The target is a DUF5615 domain-containing protein from Alphaproteobacteria.

Target sequence: MKFIIDSQLPPALAVRLTAMGHASWHIGELAALDAPDAAICALAAQRGCAIISKDADFLRLTMSHGVPLLWLRVGNCSNASLLDIVCGRMAVVVATFEGGERIVELR

Starting nanobody, numbered sequentially along the chain: QVQLQESGGGLVQAGGSLRLSCVASGRTISSNIMVWFRQAPGKERKFVAAIYYGDTEYAESVKGRFTISRDNAKNTVHLQMNSLKPEDTAVYYCHSQDPRTLAEYWGKGTQVTVSS

Modelled complex:
Amino acid sequence: MKFIIDSQLPPALAVRLTAMGHASWHIGELAALDAPDAAICALAAQRGCAIISKDADFLRLTMSHGVPLLWLRVGNCSNASLLDIVCGRMAVVVATFEGGERIVELR
Amino acid sequence: QVQLQESGGGLVQAGGSLRLSCVASGRTISSNIMVWFRQAPGKERKFVAAIYYGDTEYAESVKGRFTISRDNAKNTVHLQMNSLKPEDTAVYYCHSQDPRTLAEYWGKGTQVTVSS
């Protein structure tokens, strides 16, 4: 799967997911850095990307655009711990999206 | 839009070195995530090394032996491979992820063969 990674998350997550075969981009590295969240969702829909975010505001936006959301509710942790948690669960997350779920929540 | 051309592969004895190059044409890759993957016969494509904004990541199997670098003036990414082992034998692919278009580009690959 392909992912767009919310600006609050570490850019290194994009590289780690890409290394696992999931091409990923960080929003802060996109050419349209000041694009509103709705425009990011529209781009994700156009390119067949899911979104990874901690921000609950993406719940409504991704639903309205038909875009899958990985919603992270892992609390405050180091960037290294965040990467390990997300990457360690990615196989299950992808299988869940392929099964037809549009929102996957990680706690 | 972007074409990637790998070079520098070949046959080398174990313990030897090779330097791979990936030259991009069409657009600058200076802001792209650039990745080397490799694929041994009958196996899945595996991550080797990545470079982004000067930061680097390496597969555990190549840490300390391989170095990825970028030359933006030449629109080129390199992989310096030292202390080569027979298990490093594979086709090495250059991969580019364009943050402006969310496009992925792949080179055609270059063969690296390490004899024991």

All structures and binding effects here are computed predictions that still need testing at the bench.

Would the swaps Asp55Phe and Ala103Ile hurt how this nanobody sticks to the target?

Prediction: No, they should help. In CDR2, Asp55 has no steady contact, whereas Phe55 rests against the target's helical Pro11 and Ala12, a nonpolar patch suited to an aromatic ring. In CDR3, Ala103 only grazes target Trp25, while Ile103 reaches target Arg47. Either swap could explain the gain, and both enter the baseline, the best design so far.

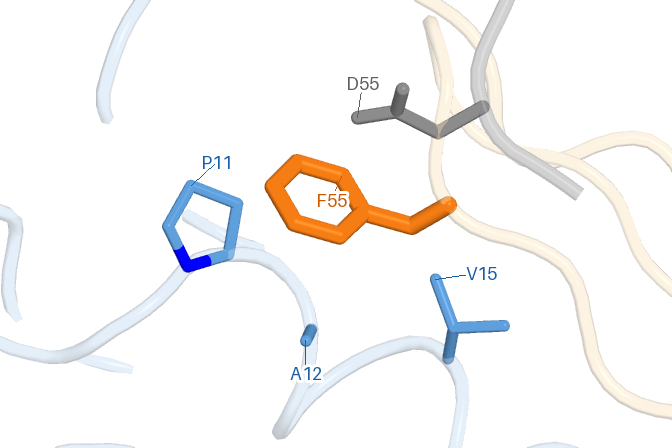
Asp55Phe beside target Pro11, Ala12 and Val15, with the old side chain gray, the new one orange and target residues blue. Dashes in these pictures mark polar contacts in a single prediction; a bond that most other predictions lack is treated as absent in the text.

Is a colleague right to think that Tyr52Ile binds more poorly than the baseline?

Prediction: Yes, far more poorly. Tyr52 in CDR2 touches target Pro11, Val15 and His26. Ile52 keeps the first two and trades His26 for Ala12, which hardly explains so large a drop. Isoleucine branches right next to the backbone, and that shape may fit badly here. The baseline stays.

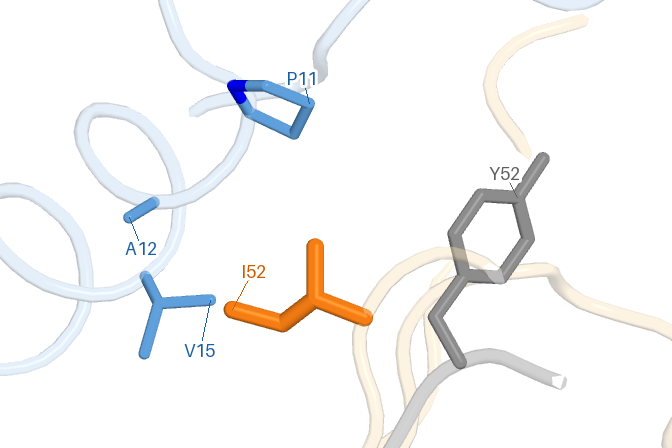
Tyr52Ile near target Pro11, Ala12 and Val15, with the old binder laid onto the new pose.

Can we order Tyr52Leu, Gln97Tyr and Pro99Ile together without worrying about losing binding?

Prediction: No, binding likely drops sharply, and the variant cannot be placed reliably on the target. In the baseline, CDR3's Gln97 hydrogen-bonds to target Thr18 and the Ser24 backbone while lying against Ala23 and Trp25. Binder Pro99 makes only glancing contact. Replacing glutamine's amide with a bulky ring is a plausible cause, but the swaps at 52 and 99 could contribute. None is kept.

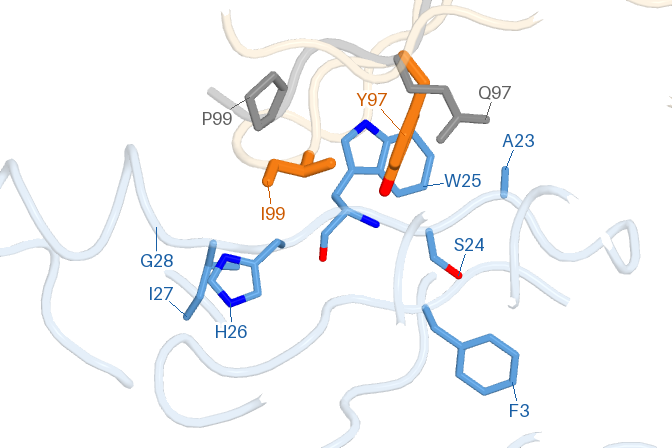
Gln97Tyr and Pro99Ile along target Ala23 to Gly28, with the variant laid onto the baseline's pose.

If you tried Tyr52Asn, Phe55Ile and Glu104Asp, what would you anticipate?

Prediction: A steep decline. Asn52 keeps target Val15 and hydrogen-bonds to Glu29, but gives up Pro11 and His26. Ile55 loses the hold that phenylalanine has on target Pro11 and Ala12. In CDR3, Asp104 preserves the salt bridge to target Lys2 but no longer reaches Trp25. The new hydrogen bond seems a poor trade for so much nonpolar contact, and the baseline stands.

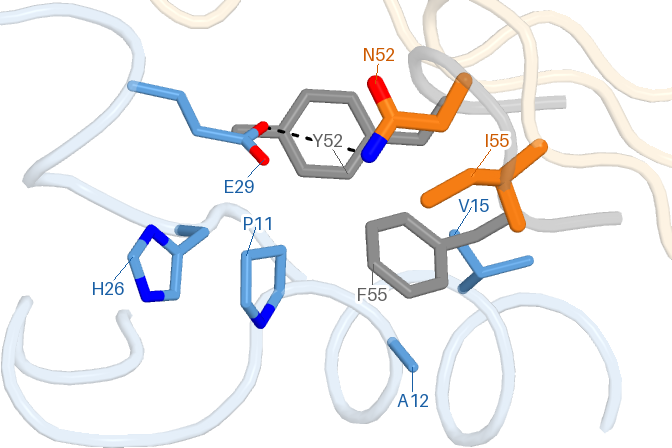
Tyr52Asn and Phe55Ile with target Pro11, Ala12, Val15, His26 and Glu29.

Is the variant with Arg100Val, Leu102Ile and Ile103Ala a stronger binder?

Prediction: Yes, stronger. Like leucine, Ile102 nestles among target Ile4, Trp25, Leu43 and Arg47, a largely nonpolar pocket between strands and a helix, and it adds a backbone hydrogen bond to Arg47. Val100 touches target Glu29 more lightly than arginine does, and position 103 returns to alanine, giving up its Arg47 contact. The CDR3 loop may sit better, though no single swap can take the credit. This variant becomes the baseline.

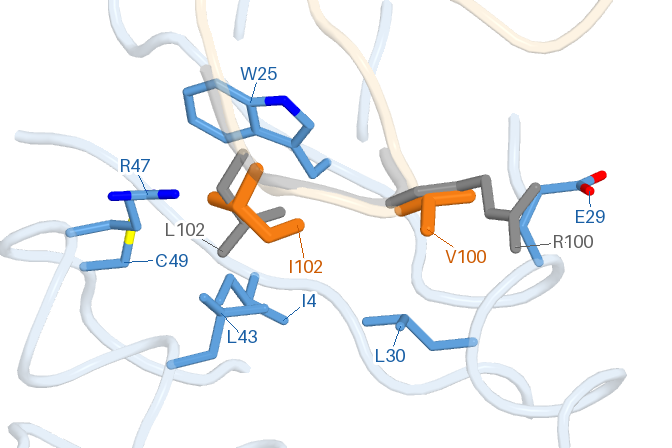
Leu102Ile and Arg100Val among target Ile4, Trp25, Glu29, Leu43 and Arg47.

Is Tyr52Leu on its own likely to gain or lose affinity?

Prediction: Likely to gain. Leu52 keeps tyrosine's contacts with target Pro11 and Val15 and lets go of His26. Elsewhere, binder Ala103 gains a backbone hydrogen bond to target Trp25, while binder Tyr53 loses a hydrogen bond to Glu29. Leucine branches farther from the backbone than isoleucine and may fit this nonpolar surface better, although the two are tried on different baselines. Leu52 is carried forward.

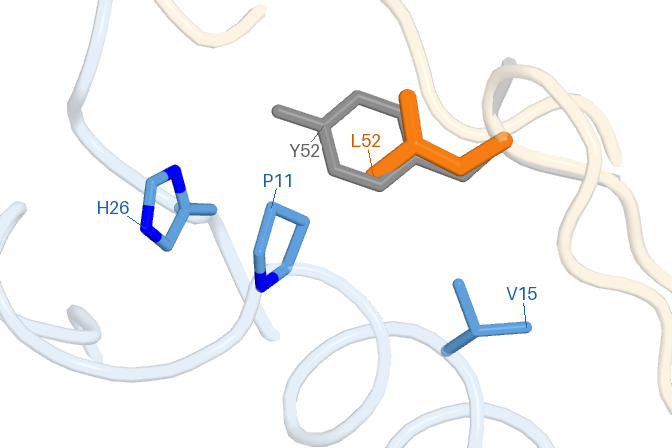
Tyr52Leu beside target Pro11, Val15 and His26.

Would Gln97Asn with Ile102Tyr hurt binding?

Prediction: Yes, it is expected to hurt badly. The shorter Asn97 still hydrogen-bonds to target Thr18 and the Ser24 backbone but loses Ala23. Tyr102 picks up target Leu30 while losing Ile4 and the backbone bond to Arg47, so its ring may be too large for the pocket. Binder Ser31 also parts from target Glu29. Either swap could be responsible, and both are dropped.

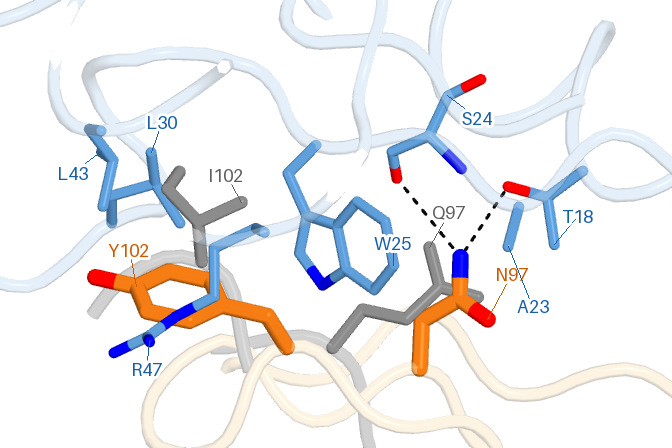
Ile102Tyr and Gln97Asn with target Thr18, Ser24, Trp25, Leu30, Leu43 and Arg47.

Suppose a colleague says that Gln97Phe binds more poorly than the baseline. Would you agree?

Prediction: Yes, the computed loss is large. Phe97 lies against target Thr18, Ala23 and Trp25, but its ring cannot make glutamine's hydrogen bonds to Thr18 and the Ser24 backbone. This lone swap suggests that covering the same surface is no substitute for satisfying its polar groups. Gln97 stays.

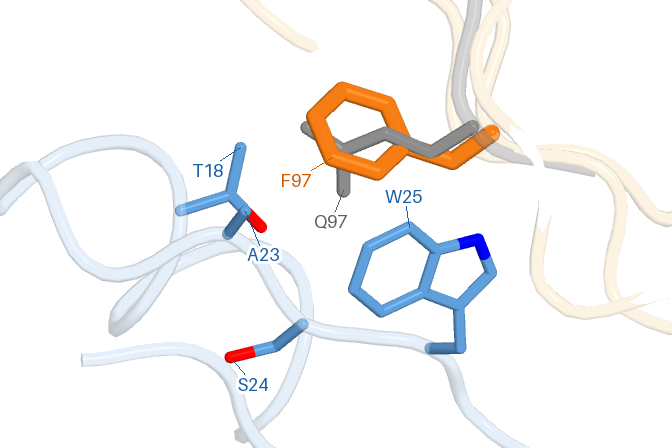
Gln97Phe against target Thr18, Ala23, Ser24 and Trp25.

Can we safely order Gln97Arg with Ile102Val?

Prediction: No, binding likely falls a long way. Arg97 keeps the hydrogen bonds to target Thr18 and Ser24 and adds a salt bridge to Glu29, but the binder shifts on the target. Val102 leaves the pocket, losing Ile4, Leu43 and Arg47, and lands by Thr18, Ala23 and Trp25. An attractive charge pair apparently cannot make up for the displacement, so the baseline is unchanged.

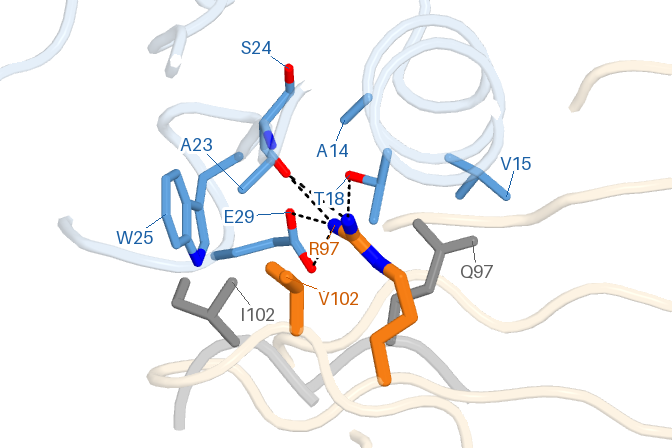
Ile102Val and Gln97Arg near target Thr18, Ala23, Ser24, Trp25 and Glu29, with the old binder laid onto the new pose.

What would you expect from Pro99Tyr?

Prediction: Essentially no change. Pro99 only brushes the target around Trp25 to Leu30, while Tyr99 settles against Glu29 and Leu30. Meanwhile, binder Ser31 loses its hydrogen bond to Glu29, Val100 loses touch with that same residue, and Glu104 loses its salt bridge to target Lys2. The gains and losses may cancel. The baseline keeps proline.

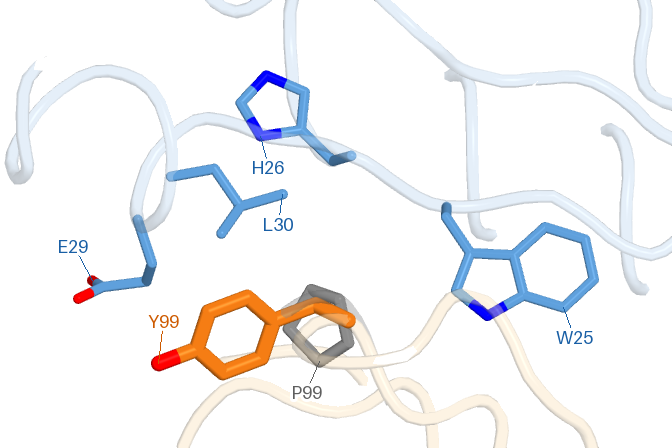
Pro99Tyr near target Trp25, His26, Glu29 and Leu30.

Do Asp98Gly, Thr101Ile and Ala103Phe together make a stronger binder?

Prediction: No, a much weaker one. Gly98 and Ile101 preserve the backbone hydrogen bonds to target Trp25 and Arg47, respectively. Phe103 leans on Arg47 but loses alanine's backbone bond to Trp25. These contacts explain the size of the drop only partly. Glycine may loosen CDR3, or the larger side chains may distort it. None of the swaps is kept.

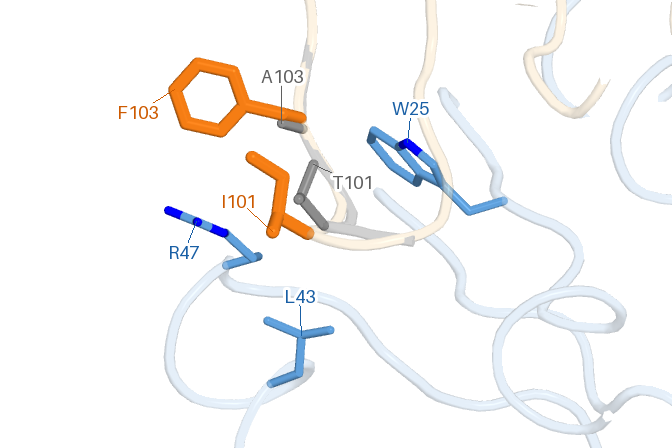
Ala103Phe and Thr101Ile beside target Trp25, Leu43 and Arg47.

Should a variant with Ser31Ala, Ile33Lys and Tyr53Leu gain or lose affinity?

Prediction: It is likely to lose a great deal. In CDR1, Ala31 lacks the hydroxyl that bonds to target Glu29. Lys33 abandons isoleucine's nonpolar partners, target Ala14 and Val15, for a salt bridge to Glu29 and a hydrogen bond to the Ser24 backbone. In CDR2, Leu53 loses target Pro11, and Leu52 also comes away from Pro11 and Val15. Uncovering this helix probably outweighs the new polar contacts. The baseline holds.

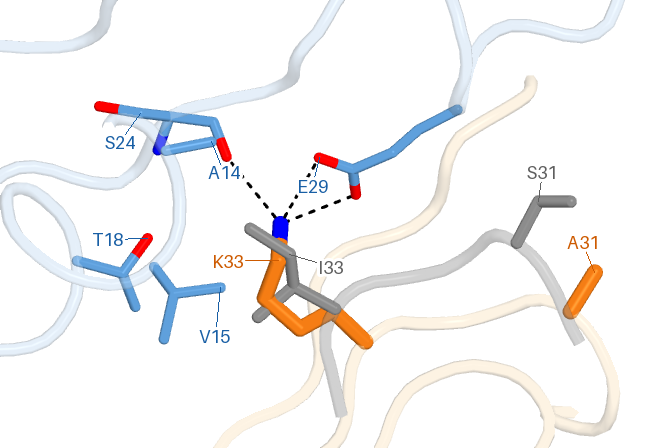
Ile33Lys and Ser31Ala with target Ala14, Val15, Thr18, Ser24 and Glu29.

Would Ala50Leu with Asp98Ser weaken the binder's grip?

Prediction: Yes, severely, and no trustworthy arrangement of the complex emerges. In the baseline, CDR2's Ala50 just skims target Val15, and Asp98 bonds through its backbone to target Trp25. Leucine might crowd the helix, or aspartate's side chain might be needed to shape CDR3, but neither idea is tested separately. Both swaps are set aside.

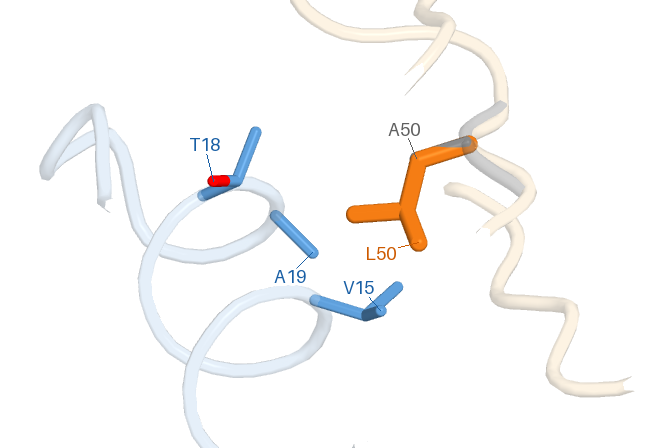
Ala50Leu near target Val15, Thr18 and Ala19, with the variant laid onto the baseline's pose.

A colleague expects Val35Leu with Tyr53Phe to bind more poorly than the baseline. Is that so?

Prediction: Yes, plainly so. In CDR1, Leu35 presses on target Thr18, which valine scarcely reaches, and Phe53 keeps tyrosine's contact with target Pro11. However, binder Gln97 loses target Ala23, and binder Ser31 no longer lies against Glu29. The extra bulk may nudge Gln97, which shares Thr18, though the missing tyrosine hydroxyl could matter too. The baseline remains.

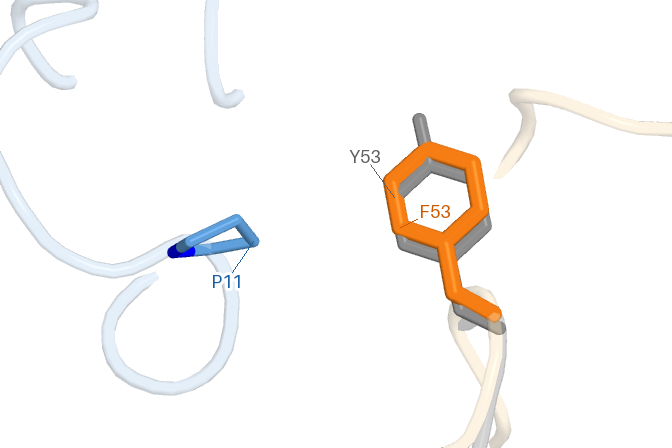
Tyr53Phe beside target Pro11.

Could we order Leu52Lys with Gln97Pro and count on keeping binding?

Prediction: No, a large loss is expected, and where the variant would sit is uncertain. Lysine brings a charge to the position that covers nonpolar target Pro11 and Val15. Proline cannot supply glutamine's side-chain hydrogen bonds to target Thr18 and Ser24, and it constrains the backbone. Either could be damaging, and neither is adopted.

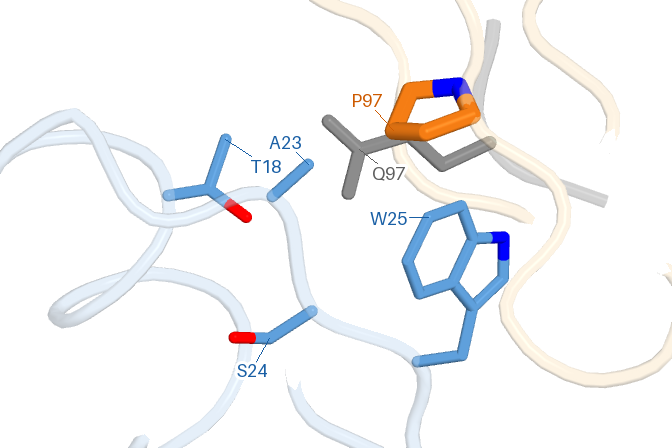
Gln97Pro near target Thr18, Ala23, Ser24 and Trp25, with the variant laid onto the baseline's pose.

If you tried Ile102Val alone, what would you anticipate?

Prediction: Essentially no change. Val102 retains target Ile4, Trp25, Leu43 and Arg47, along with the backbone hydrogen bond to Arg47. The pocket seems to tolerate a slightly smaller branched side chain, which points to arginine as the main problem in the earlier pairing with Gln97Arg. Ile102 stays in the baseline.

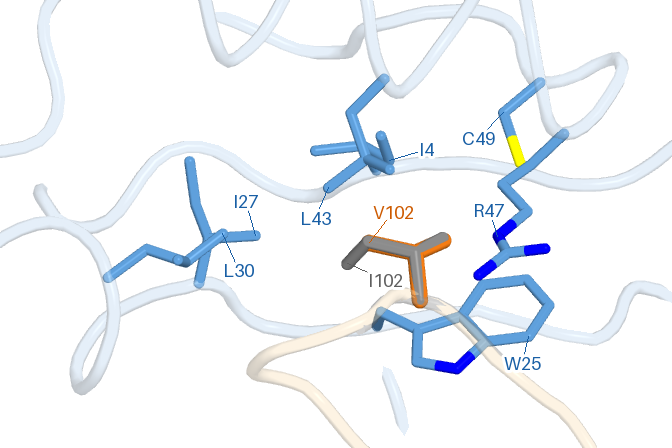
Ile102Val among target Ile4, Trp25, Leu30, Leu43 and Arg47.

Is the Glu104Gln variant a stronger binder?

Prediction: No, it should bind about as well. Gln104 still lies against target Trp25, but the neutral amide gives up glutamate's salt bridge to target Lys2. That charge pair appears to contribute little, perhaps because water competes for it. The baseline keeps Glu104.

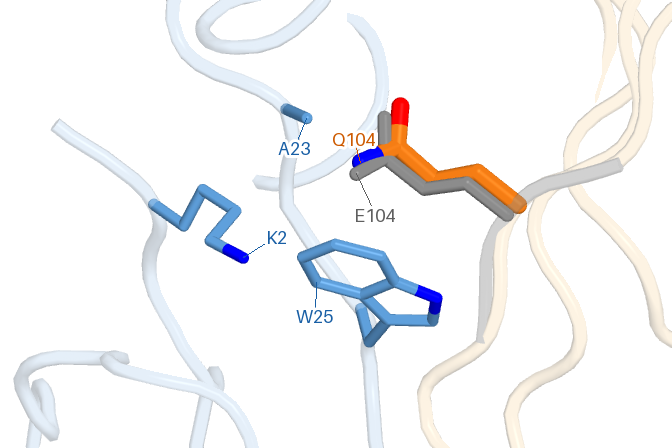
Glu104Gln with target Lys2, Ala23 and Trp25.

The best design overall carries Tyr52Leu, Asp55Phe, Arg100Val and Leu102Ile. It is predicted to bind far better than the starting nanobody, with a confidently modelled interface.

Final sequence: QVQLQESGGGLVQAGGSLRLSCVASGRTISSNIMVWFRQAPGKERKFVAAILYGFTEYAESVKGRFTISRDNAKNTVHLQMNSLKPEDTAVYYCHSQDPVTIAEYWGKGTQVTVSS

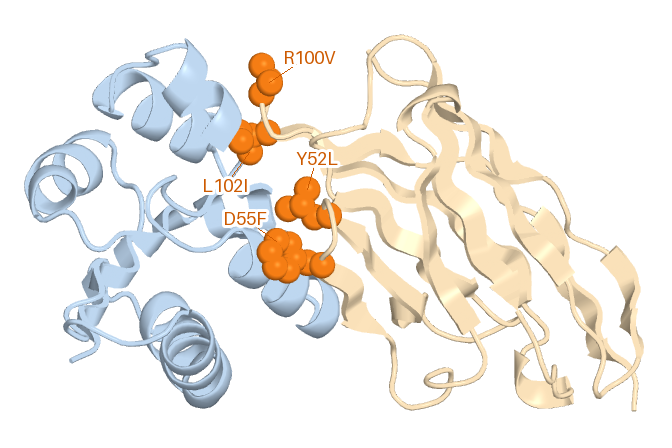
The final complex, with the target pale blue, the binder pale orange and side chains that differ from the start shown as orange spheres.

So what does this target want from a binder? The predictions favor nonpolar cover for its helix around Pro11, Ala12, Ala14 and Val15, supplied by binder Ile33, Leu52, Tyr53 and Phe55. Shape seems to matter at 52, where leucine improves on tyrosine and isoleucine does much worse.

In CDR3, they favor glutamine at 97, bridging target Thr18 and the Ser24 backbone. Every variant that replaces it fares far worse, although only phenylalanine is tried alone. Position 102 suits a branched aliphatic side chain, such as isoleucine or valine, in the pocket of target Ile4, Trp25, Leu43 and Arg47. Around it, binder residues 98 and 103 make backbone hydrogen bonds to target Trp25, and 101 and 102 to Arg47. There is more freedom at 99, which accepts tyrosine, and at 104, which can do without its charge.

The predictions argue against giving up nonpolar contact for new polar bonds to target Glu29. With less certainty, because those swaps come in groups, they also discourage extra bulk at binder positions 35, 50 and 102, and replacing Asp98.